Mutating a minibinder against a YcgL domain protein

The target was the YcgL domain-containing protein KDI36_19615 from Gammaproteobacteria.

Target sequence: MSRILCDVYKSSIKADLYIYVNRAEGLDRVPEALLKQFGSPALALTFELHAERRMAREDPAVVMQNLAAHGYHLQLPPADTWHG

Starting binder sequence: SISTLIRKIKKAIKILKYESPDDESQLNFIRYVEDYIRRVERAGSESESYEAQLREFLRILRIFVPEEEQ

Predicted starting complex, target first:
Amino acid sequence: MSRILCDVYKSSIKADLYIYVNRAEGLDRVPEALLKQFGSPALALTFELHAERRMAREDPAVVMQNLAAHGYHLQLPPADTWHG
Amino acid sequence: SISTLIRKIKKAIKILKYESPDDESQLNFIRYVEDYIRRVERAGSESESYEAQLREFLRILRIFVPEEEQ
């Protein structure tokens, strides 16, 4: 029964670009090169992340796995869906 | 339009409250958004800054609630 408090940071440069982190670690494990391209991060919200958490675009288990492995999860803007 | 954004935001908030009723941090965010909407509705004027902020709230809510003709 694994639950973490997750902070979602929004990019100041690109819409719909987000970095998820475990609040306990914050941005400490995010590569400097990534932050440079991400711009000034702004806290968008905090939520409780667990494997059953419903999310629209991301798989919560994958997010948790990336947080554990790398200290962050990057969500890219959605692709153009006109071809759908 | 501001009224369209507010409608979509309110719908997304209802869904999120239903799906994650015990997430206190998320409920705090929702209350903040609801307070902002009330201020915009009371102002009764159109503003690019209101519209931009409402769009940002909606983008954030789309992390959890899909855009399915809301």
């Amino acid at each position: 029964m694994s639950r973490i408090l997750c902070d979602v940071y929004k990019s100041s440069i690109k819409a719909d670009l987000y970095i998820y982190v475990n609040r306990a670690e914050g941005l400490d494990r995010v590569p400097e090169a990534l932050l440079k391209q991400f711009g000034s991060p702004a806290l968008a919200l905090t939520f409780e992340l667990h494997a059953e958490r419903r999310m629209a675009r991301e798989d919560p288990a994958v997010v948790m796995q990336n947080l554990a492995a790398h200290g962050y999860h990057l969500q890219l803007p959605p692709a153009d869906t006109w071809h759908g | 339009s501001i009224s369209t954004l507010i409608r979509k935001i309110k719908k997304a908030i209802k869904i999120l409250k239903y799906e994650s009723p015990d997430d206190e941090s998320q409920l705090n965010f929702i209350r903040y958004v609801e307070d902002y909407i009330r201020r915009v509705e009371r102002a009764g004027s159109e503003s690019e800054s209101y519209e931009a902020q409402l769009r940002e709230f909606l983008r954030i809510l789309r992390i959890f609630v899909p855009e399915e003709e809301q």

All structures and binding effects described here were predicted from computer models of the interface, and none was measured.

1. For E19D+F64Y, predicted binding was greatly weakened relative to the starting design, which remained the parent sequence. Binder E19, in helix 1, had formed a salt bridge with target R54, while F64, in helix 3, had nestled among target L45, F47, R53 and M55. The mutant could not be placed reliably on the target. A shorter acid may have reached R54 poorly, or the tyrosine hydroxyl may have been costly to bury in a largely nonpolar site.

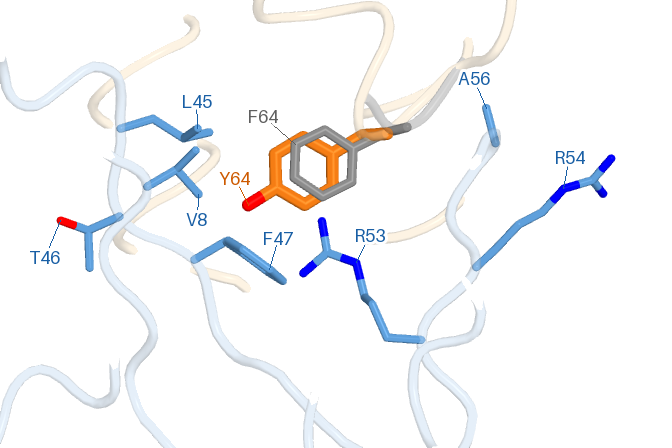
F64Y overlaid on the parent pose near target L45, F47 and R53, with the old side chain gray, the new one orange and target residues blue. These views use one predicted model apiece and draw its polar contacts as dashes; the text follows the consensus of the predictions, so the two can differ.

2. Q26R+E56D probably left the binder holding the target far less tightly. In the parent, Q26 of helix 2 hydrogen-bonded to target R53, and E56 of helix 3 formed a salt bridge with target K10. No dependable binding arrangement emerged for the mutant. Arginine would have brought a positive charge close to target R53, making repulsion plausible, although its effect could not be separated from that of shortening the acid.

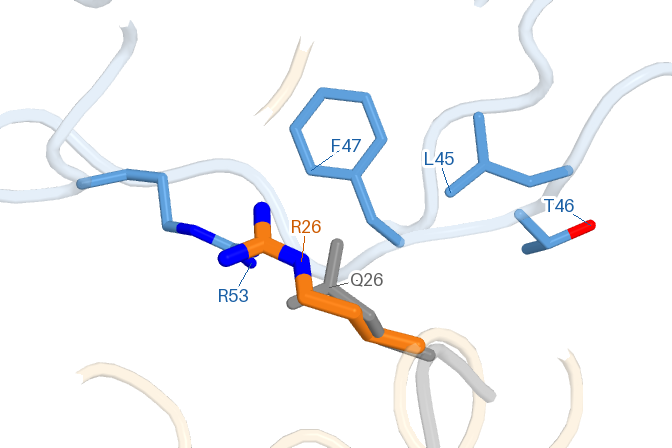
Q26R overlaid on the parent pose, beside target L45, T46, F47 and R53.

3. The mutant Q26W+R59K was classified by prediction as strongly affinity-reducing. Binder W26 lost glutamine's hydrogen bond to target R53 and only grazed that residue, L45, T46 and F47. In helix 3, binder R59 had rested against target A15 and D16, whereas lysine gave up A15 and formed a salt bridge with D16. The bulky indole apparently fitted poorly, and gaining a charge pair did not guarantee a better interface.

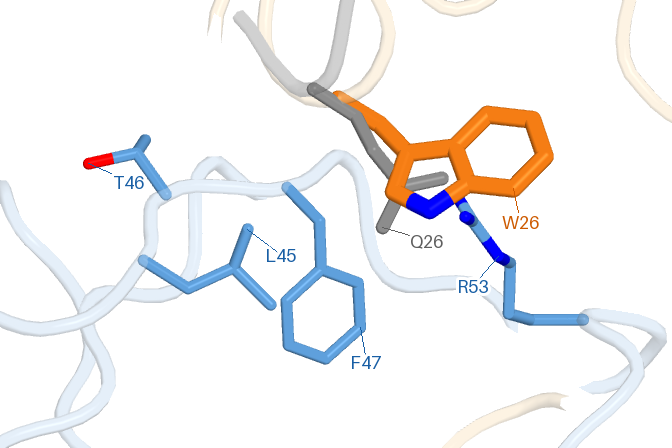
Q26W beside target L45, T46, F47 and R53.

4. Within the binder, the R59V+P66L change sharply decreased predicted affinity. The parent's R59 had contacted target A15 and D16, and P66, in the loop after helix 3, had touched target A56. The mutant's position on the target was uncertain. Valine is short, uncharged and less suited to helices than arginine, while replacing proline frees the backbone, so either mutation could have contributed.

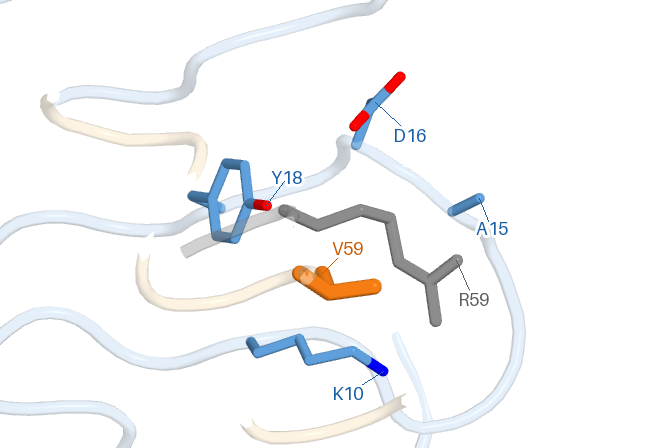
R59V near target K10, A15, D16 and Y18.

5. With L16K+D23E, the binder's modelled hold on the target loosened greatly. Its helix 1 residue L16 had only brushed target R53. Its loop residue D23 had done much more, lying against target F47 and E48, hydrogen-bonding to the E48 backbone and pairing with the charge of R53. The mutant gave no trustworthy complex. Glutamate's extra methylene may have disturbed this network, or lysine may have repelled R53.

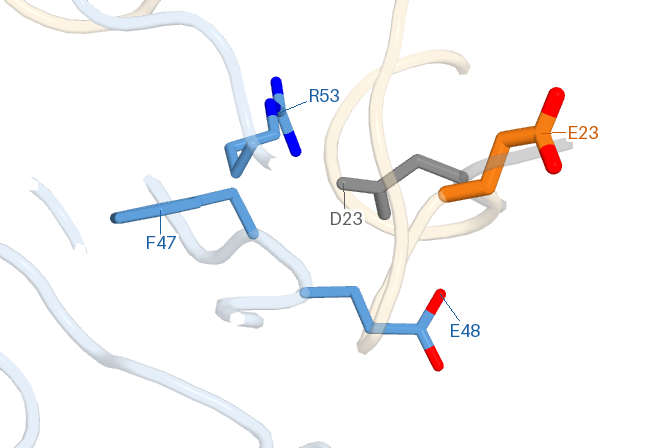
D23E overlaid on the parent pose, with target F47, E48 and R53.

6. For E19M+I63L, computed binding was much weaker than for the parent sequence. Methionine could not reproduce the salt bridge from binder E19 to target R54. Binder I63, in helix 3, had leaned on target Y18 and shared a backbone hydrogen bond with target A56. Leucine has the same volume but branches differently, which might have shifted that fit, though the mutant's placement was too uncertain to tell.

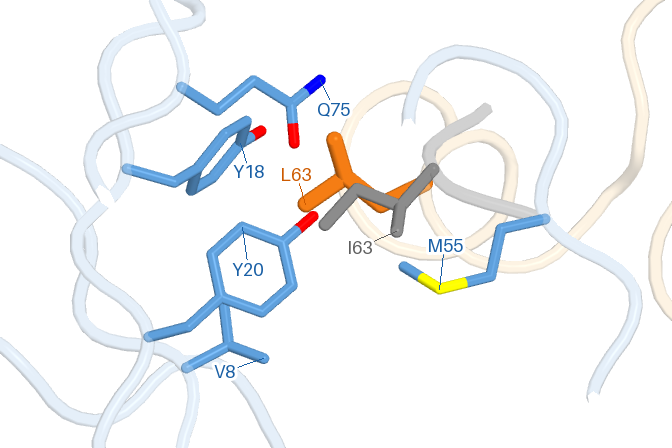
I63L overlaid on the parent pose, among target V8, Y18, Y20, M55 and Q75.

7. E19Q+R62K was predicted to leave the binder attached far less tightly. Binder R62, in helix 3, had only skimmed target A56 and R57, whereas E19 had paired with target R54. No reliable contacts were available for the mutant. Glutamine keeps glutamate's length but lacks its charge, so the missing salt bridge was a reasonable suspect, without excluding a role for R62K.

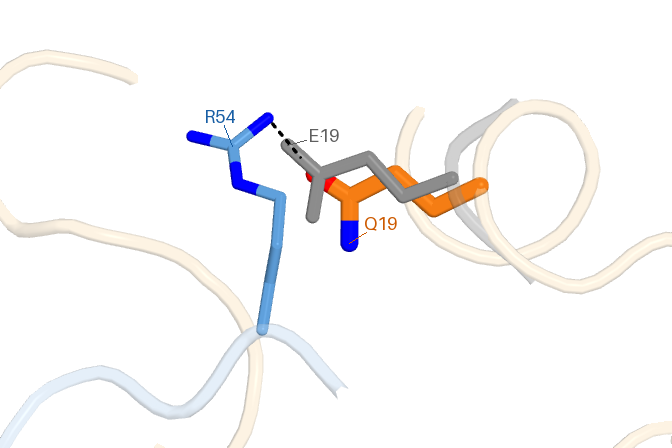
E19Q beside target R54.

8. The mutant R62Y was predicted to be affinity-enhancing and became the parent sequence. Like the arginine before it, tyrosine made only glancing contact with target A56, and it no longer brushed R57. Elsewhere, binder P66 moved from target A56 to R54, and binder E69 gained a salt bridge with R54. This lone mutation earned the credit, but its own contacts did not explain the gain. It may have acted by repositioning the binder's tail.

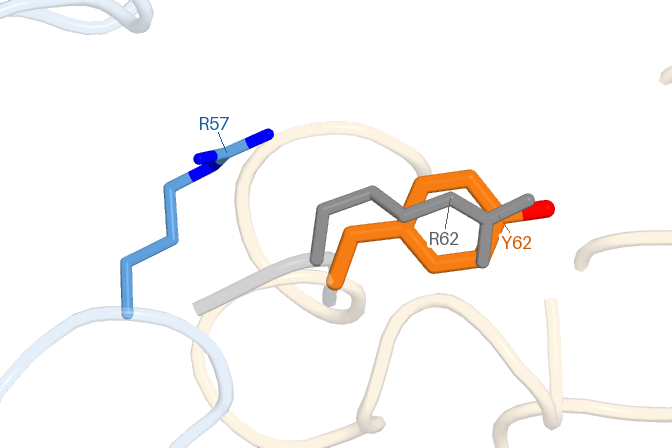
R62Y near target R57.

9. The S25P+Q26F change increased the binder's predicted affinity, and both mutations were carried forward. Binder P25 kept serine's contact with target T46. Binder F26 exchanged the hydrogen bond to target R53 for packing against L45 and F47. Meanwhile, binder F64 lost contact with target R53, and the E69 salt bridge to target R54 disappeared. The phenyl ring plausibly suited the nonpolar patch, and proline may have steadied the start of helix 2, but neither was tested alone.

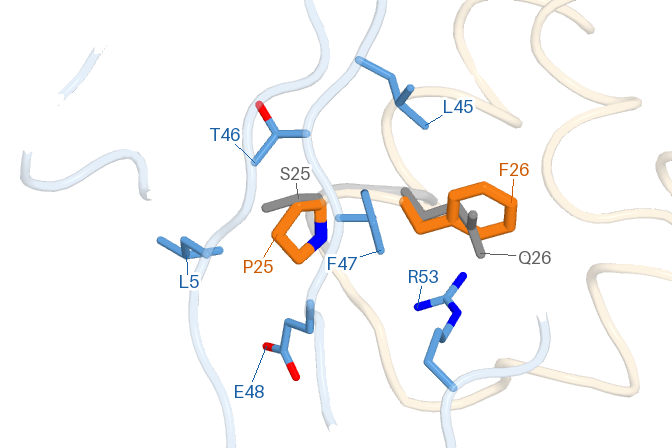
S25P+Q26F with target L5, L45, T46, F47, E48 and R53.

10. With P25K+F64Y, the binder's predicted grip loosened considerably. Its P25 had touched target T46, and its F64 had covered target L45 and F47, but the mutant found no well-defined binding position. Tyrosine at binder position 64 had again accompanied a large loss, consistent with a site that disfavors a hydroxyl. Losing the rigid proline was another possible cause.

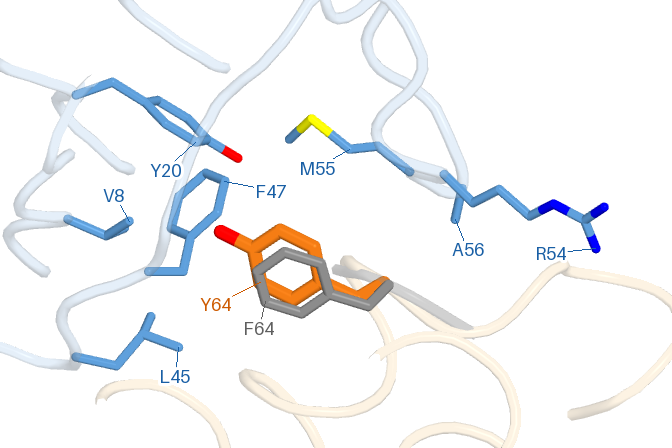
F64Y overlaid on the parent pose, near target V8, Y20, L45, F47 and M55.

11. For F26I+I63V, modelled binding fell far below that of the parent sequence. Binder F26 had lain over target L45 and F47, while I63 had met target Y18 and hydrogen-bonded through its backbone to A56. The mutant could not be positioned with confidence. Both replacements were still hydrophobic but smaller, suggesting that nonpolar character alone was insufficient and that side-chain size and shape also mattered.

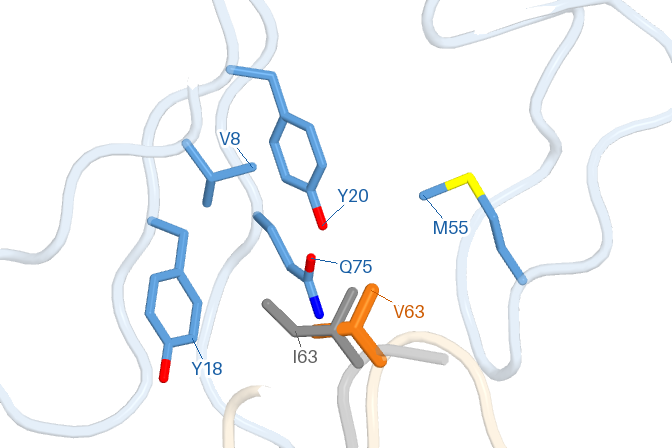
I63V among target V8, Y18, Y20, M55 and Q75.

12. E56D+I60L was expected to leave the binder holding the target more tightly, and this mutant became the parent sequence. Binder D56 retained the salt bridge with target K10, though not glutamate's packing against it. In helix 3, L60 kept isoleucine's contacts with target A44 and L45 and also reached Y18. Binder F26 lost its contact with target L45. Leucine's different branching may have filled the surface better, but the gain belonged to the pair.

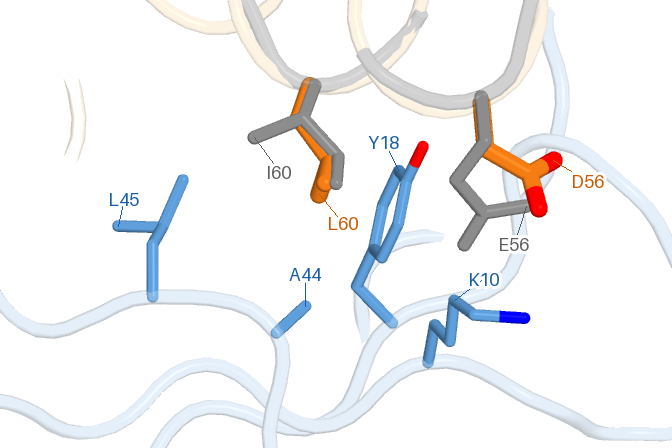
E56D+I60L beside target K10, Y18, A44 and L45.

13. The mutant P25K+F26M was computed to be strongly affinity-reducing. In this parent, P25 sat against target L5, T46 and E48, while F26 contacted target F47 and shared a backbone hydrogen bond with T46. The mutant had no convincing placement. Two flexible chains had replaced a proline and a flat ring, perhaps unsettling the start of helix 2. P25K had now appeared in two large losses, each time with another mutation.

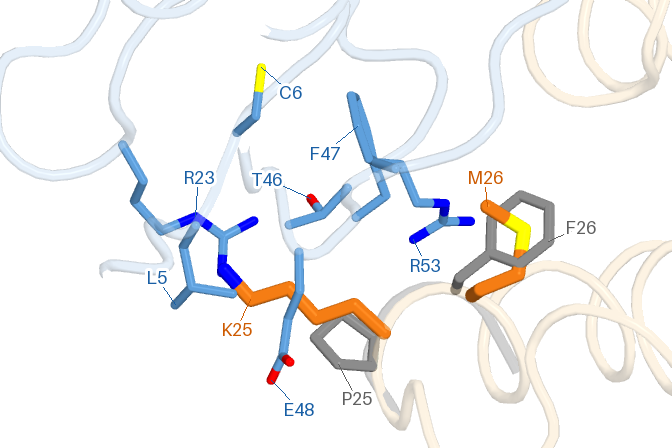
P25K+F26M overlaid on the parent pose, near target L5, T46, F47 and E48.

14. The D23R+R59L change decreased the binder's predicted affinity. Binder R23 formed a salt bridge with target E48, relieving the like-charge approach made by aspartate. However, it gave up the F47 contact, the E48 backbone hydrogen bond and the R53 salt bridge, and approached the target's positive R3. Binder L59 kept target D16 but lost A15. Binder S20 and P25 also lost their links to target R53 and L5, respectively, while Q70 gained a hydrogen bond to target R57. The new interactions apparently did not repay those lost.

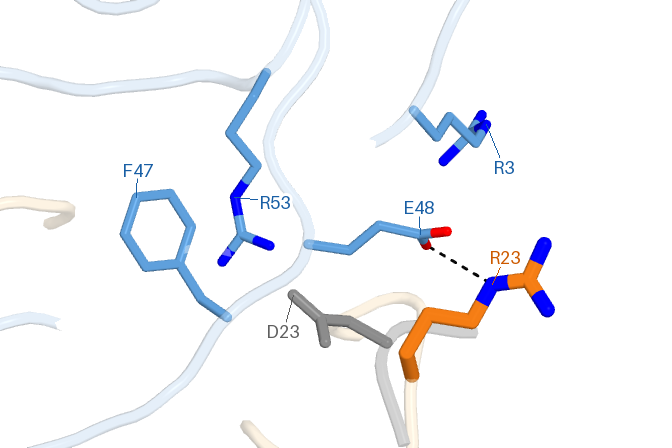
D23R with target R3, F47, E48 and R53.

15. With S20D, the binder's computed hold was essentially unchanged, and the parent sequence was retained. The loop serine had hydrogen-bonded to target R53. Aspartate instead formed salt bridges with target R3 and R53 and a hydrogen bond with H50, and binder D23 no longer crowded the charge of target E48. These attractive contacts did not explain the neutral result. The cost of stripping water from charged groups may have offset them.

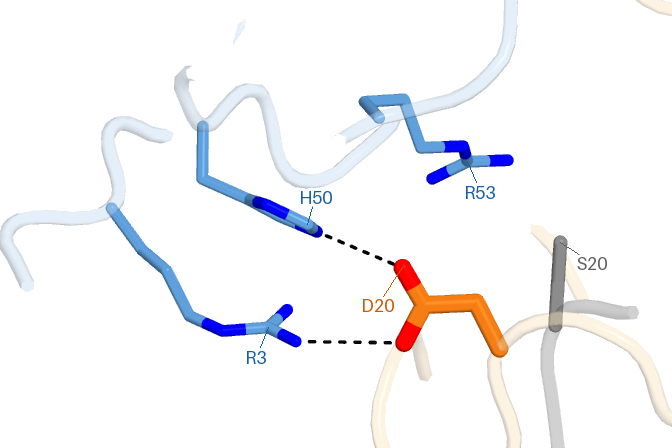
S20D near target R3, H50 and R53.

16. For E67L, predicted binding was about the same as for the parent sequence, and the mutation was not kept. Glutamate in the binder's tail had rested on target R57 without forming a salt bridge. Leucine preserved that contact and added target A56. Extra packing from a potentially mobile tail seemed to be worth little.

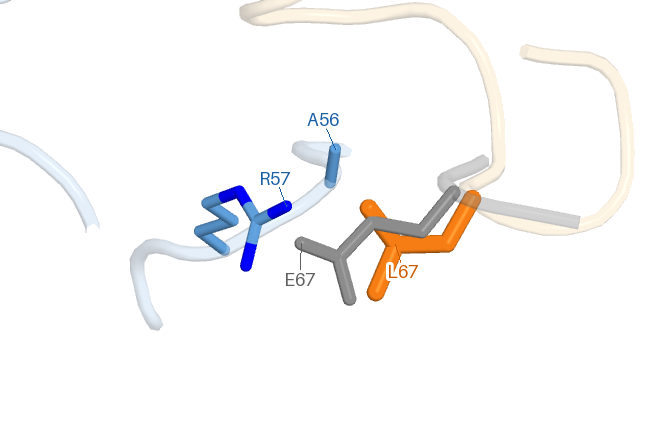
E67L beside target A56 and R57.

17. E24P+E68D probably left the binder holding the target about as tightly, and neither mutation was adopted. Binder E24, early in helix 2, had made no lasting target contact, and proline only brushed target E48. Binder position 68 had no consistent partner with either acid. Both positions presumably tolerated change because they contributed little to the interface.

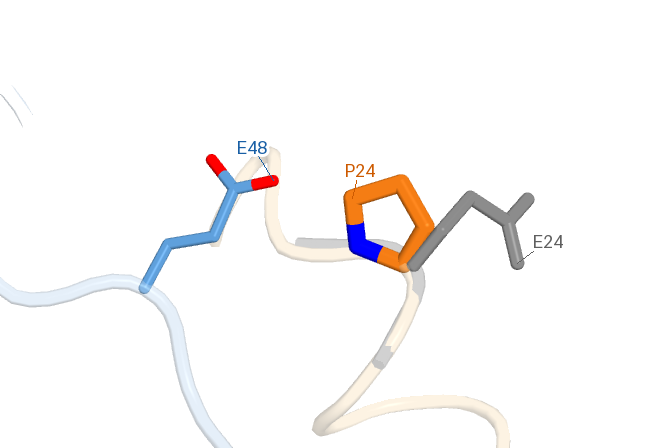
E24P near target E48.

The best design overall was mutant 12, which carried S25P+Q26F+E56D+I60L+R62Y. It was predicted to bind far better than the starting design, and its interface was modelled with confidence.

Final binder sequence: SISTLIRKIKKAIKILKYESPDDEPFLNFIRYVEDYIRRVERAGSESESYEAQLRDFLRLLYIFVPEEEQ

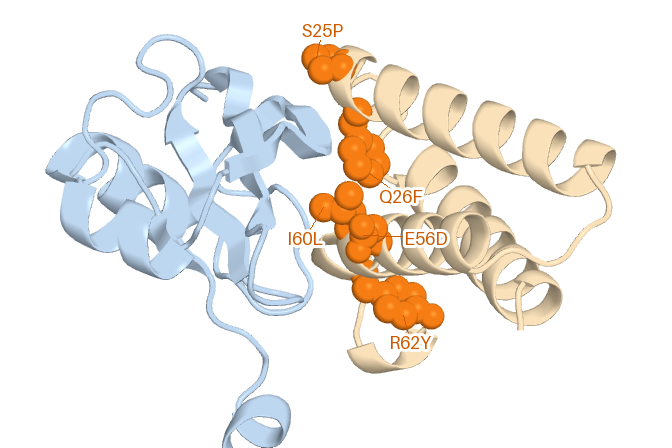
The whole final complex, with the target pale blue, the binder pale orange and side chains that differ from the start as orange spheres.

The predictions favored a closely fitted hydrophobic center, with binder F26, F29, L60, I63 and F64 covering the target's strand residues Y18, A44, L45 and F47. Phenylalanine at binder position 26 was favored together with proline at 25, and leucine at 60 together with aspartate at 56. Backbone hydrogen bonds joined binder F26 to target T46 and binder I63 to target A56. Tyrosine at binder position 62 helped, apparently indirectly.

Around this center, the favored design set acids against the target's basic residues: binder E19 with target R54, D23 with R53, and D56 with K10. It also kept binder S20 hydrogen-bonded to target R53 and the long R59 side chain against target A15 and D16. Added contacts from binder positions 20 and 67 brought no clear benefit.

The predictions disfavored mutants that shortened or neutralized binder E19, lengthened D23 or reversed its charge, replaced R59, reshaped I63 or added a hydroxyl to F64. Mutants with lysine at 25, or with arginine, tryptophan, isoleucine or methionine at 26, also fared poorly. Each of these losses came from a double mutant, so they marked substitutions to treat with caution without establishing individual blame.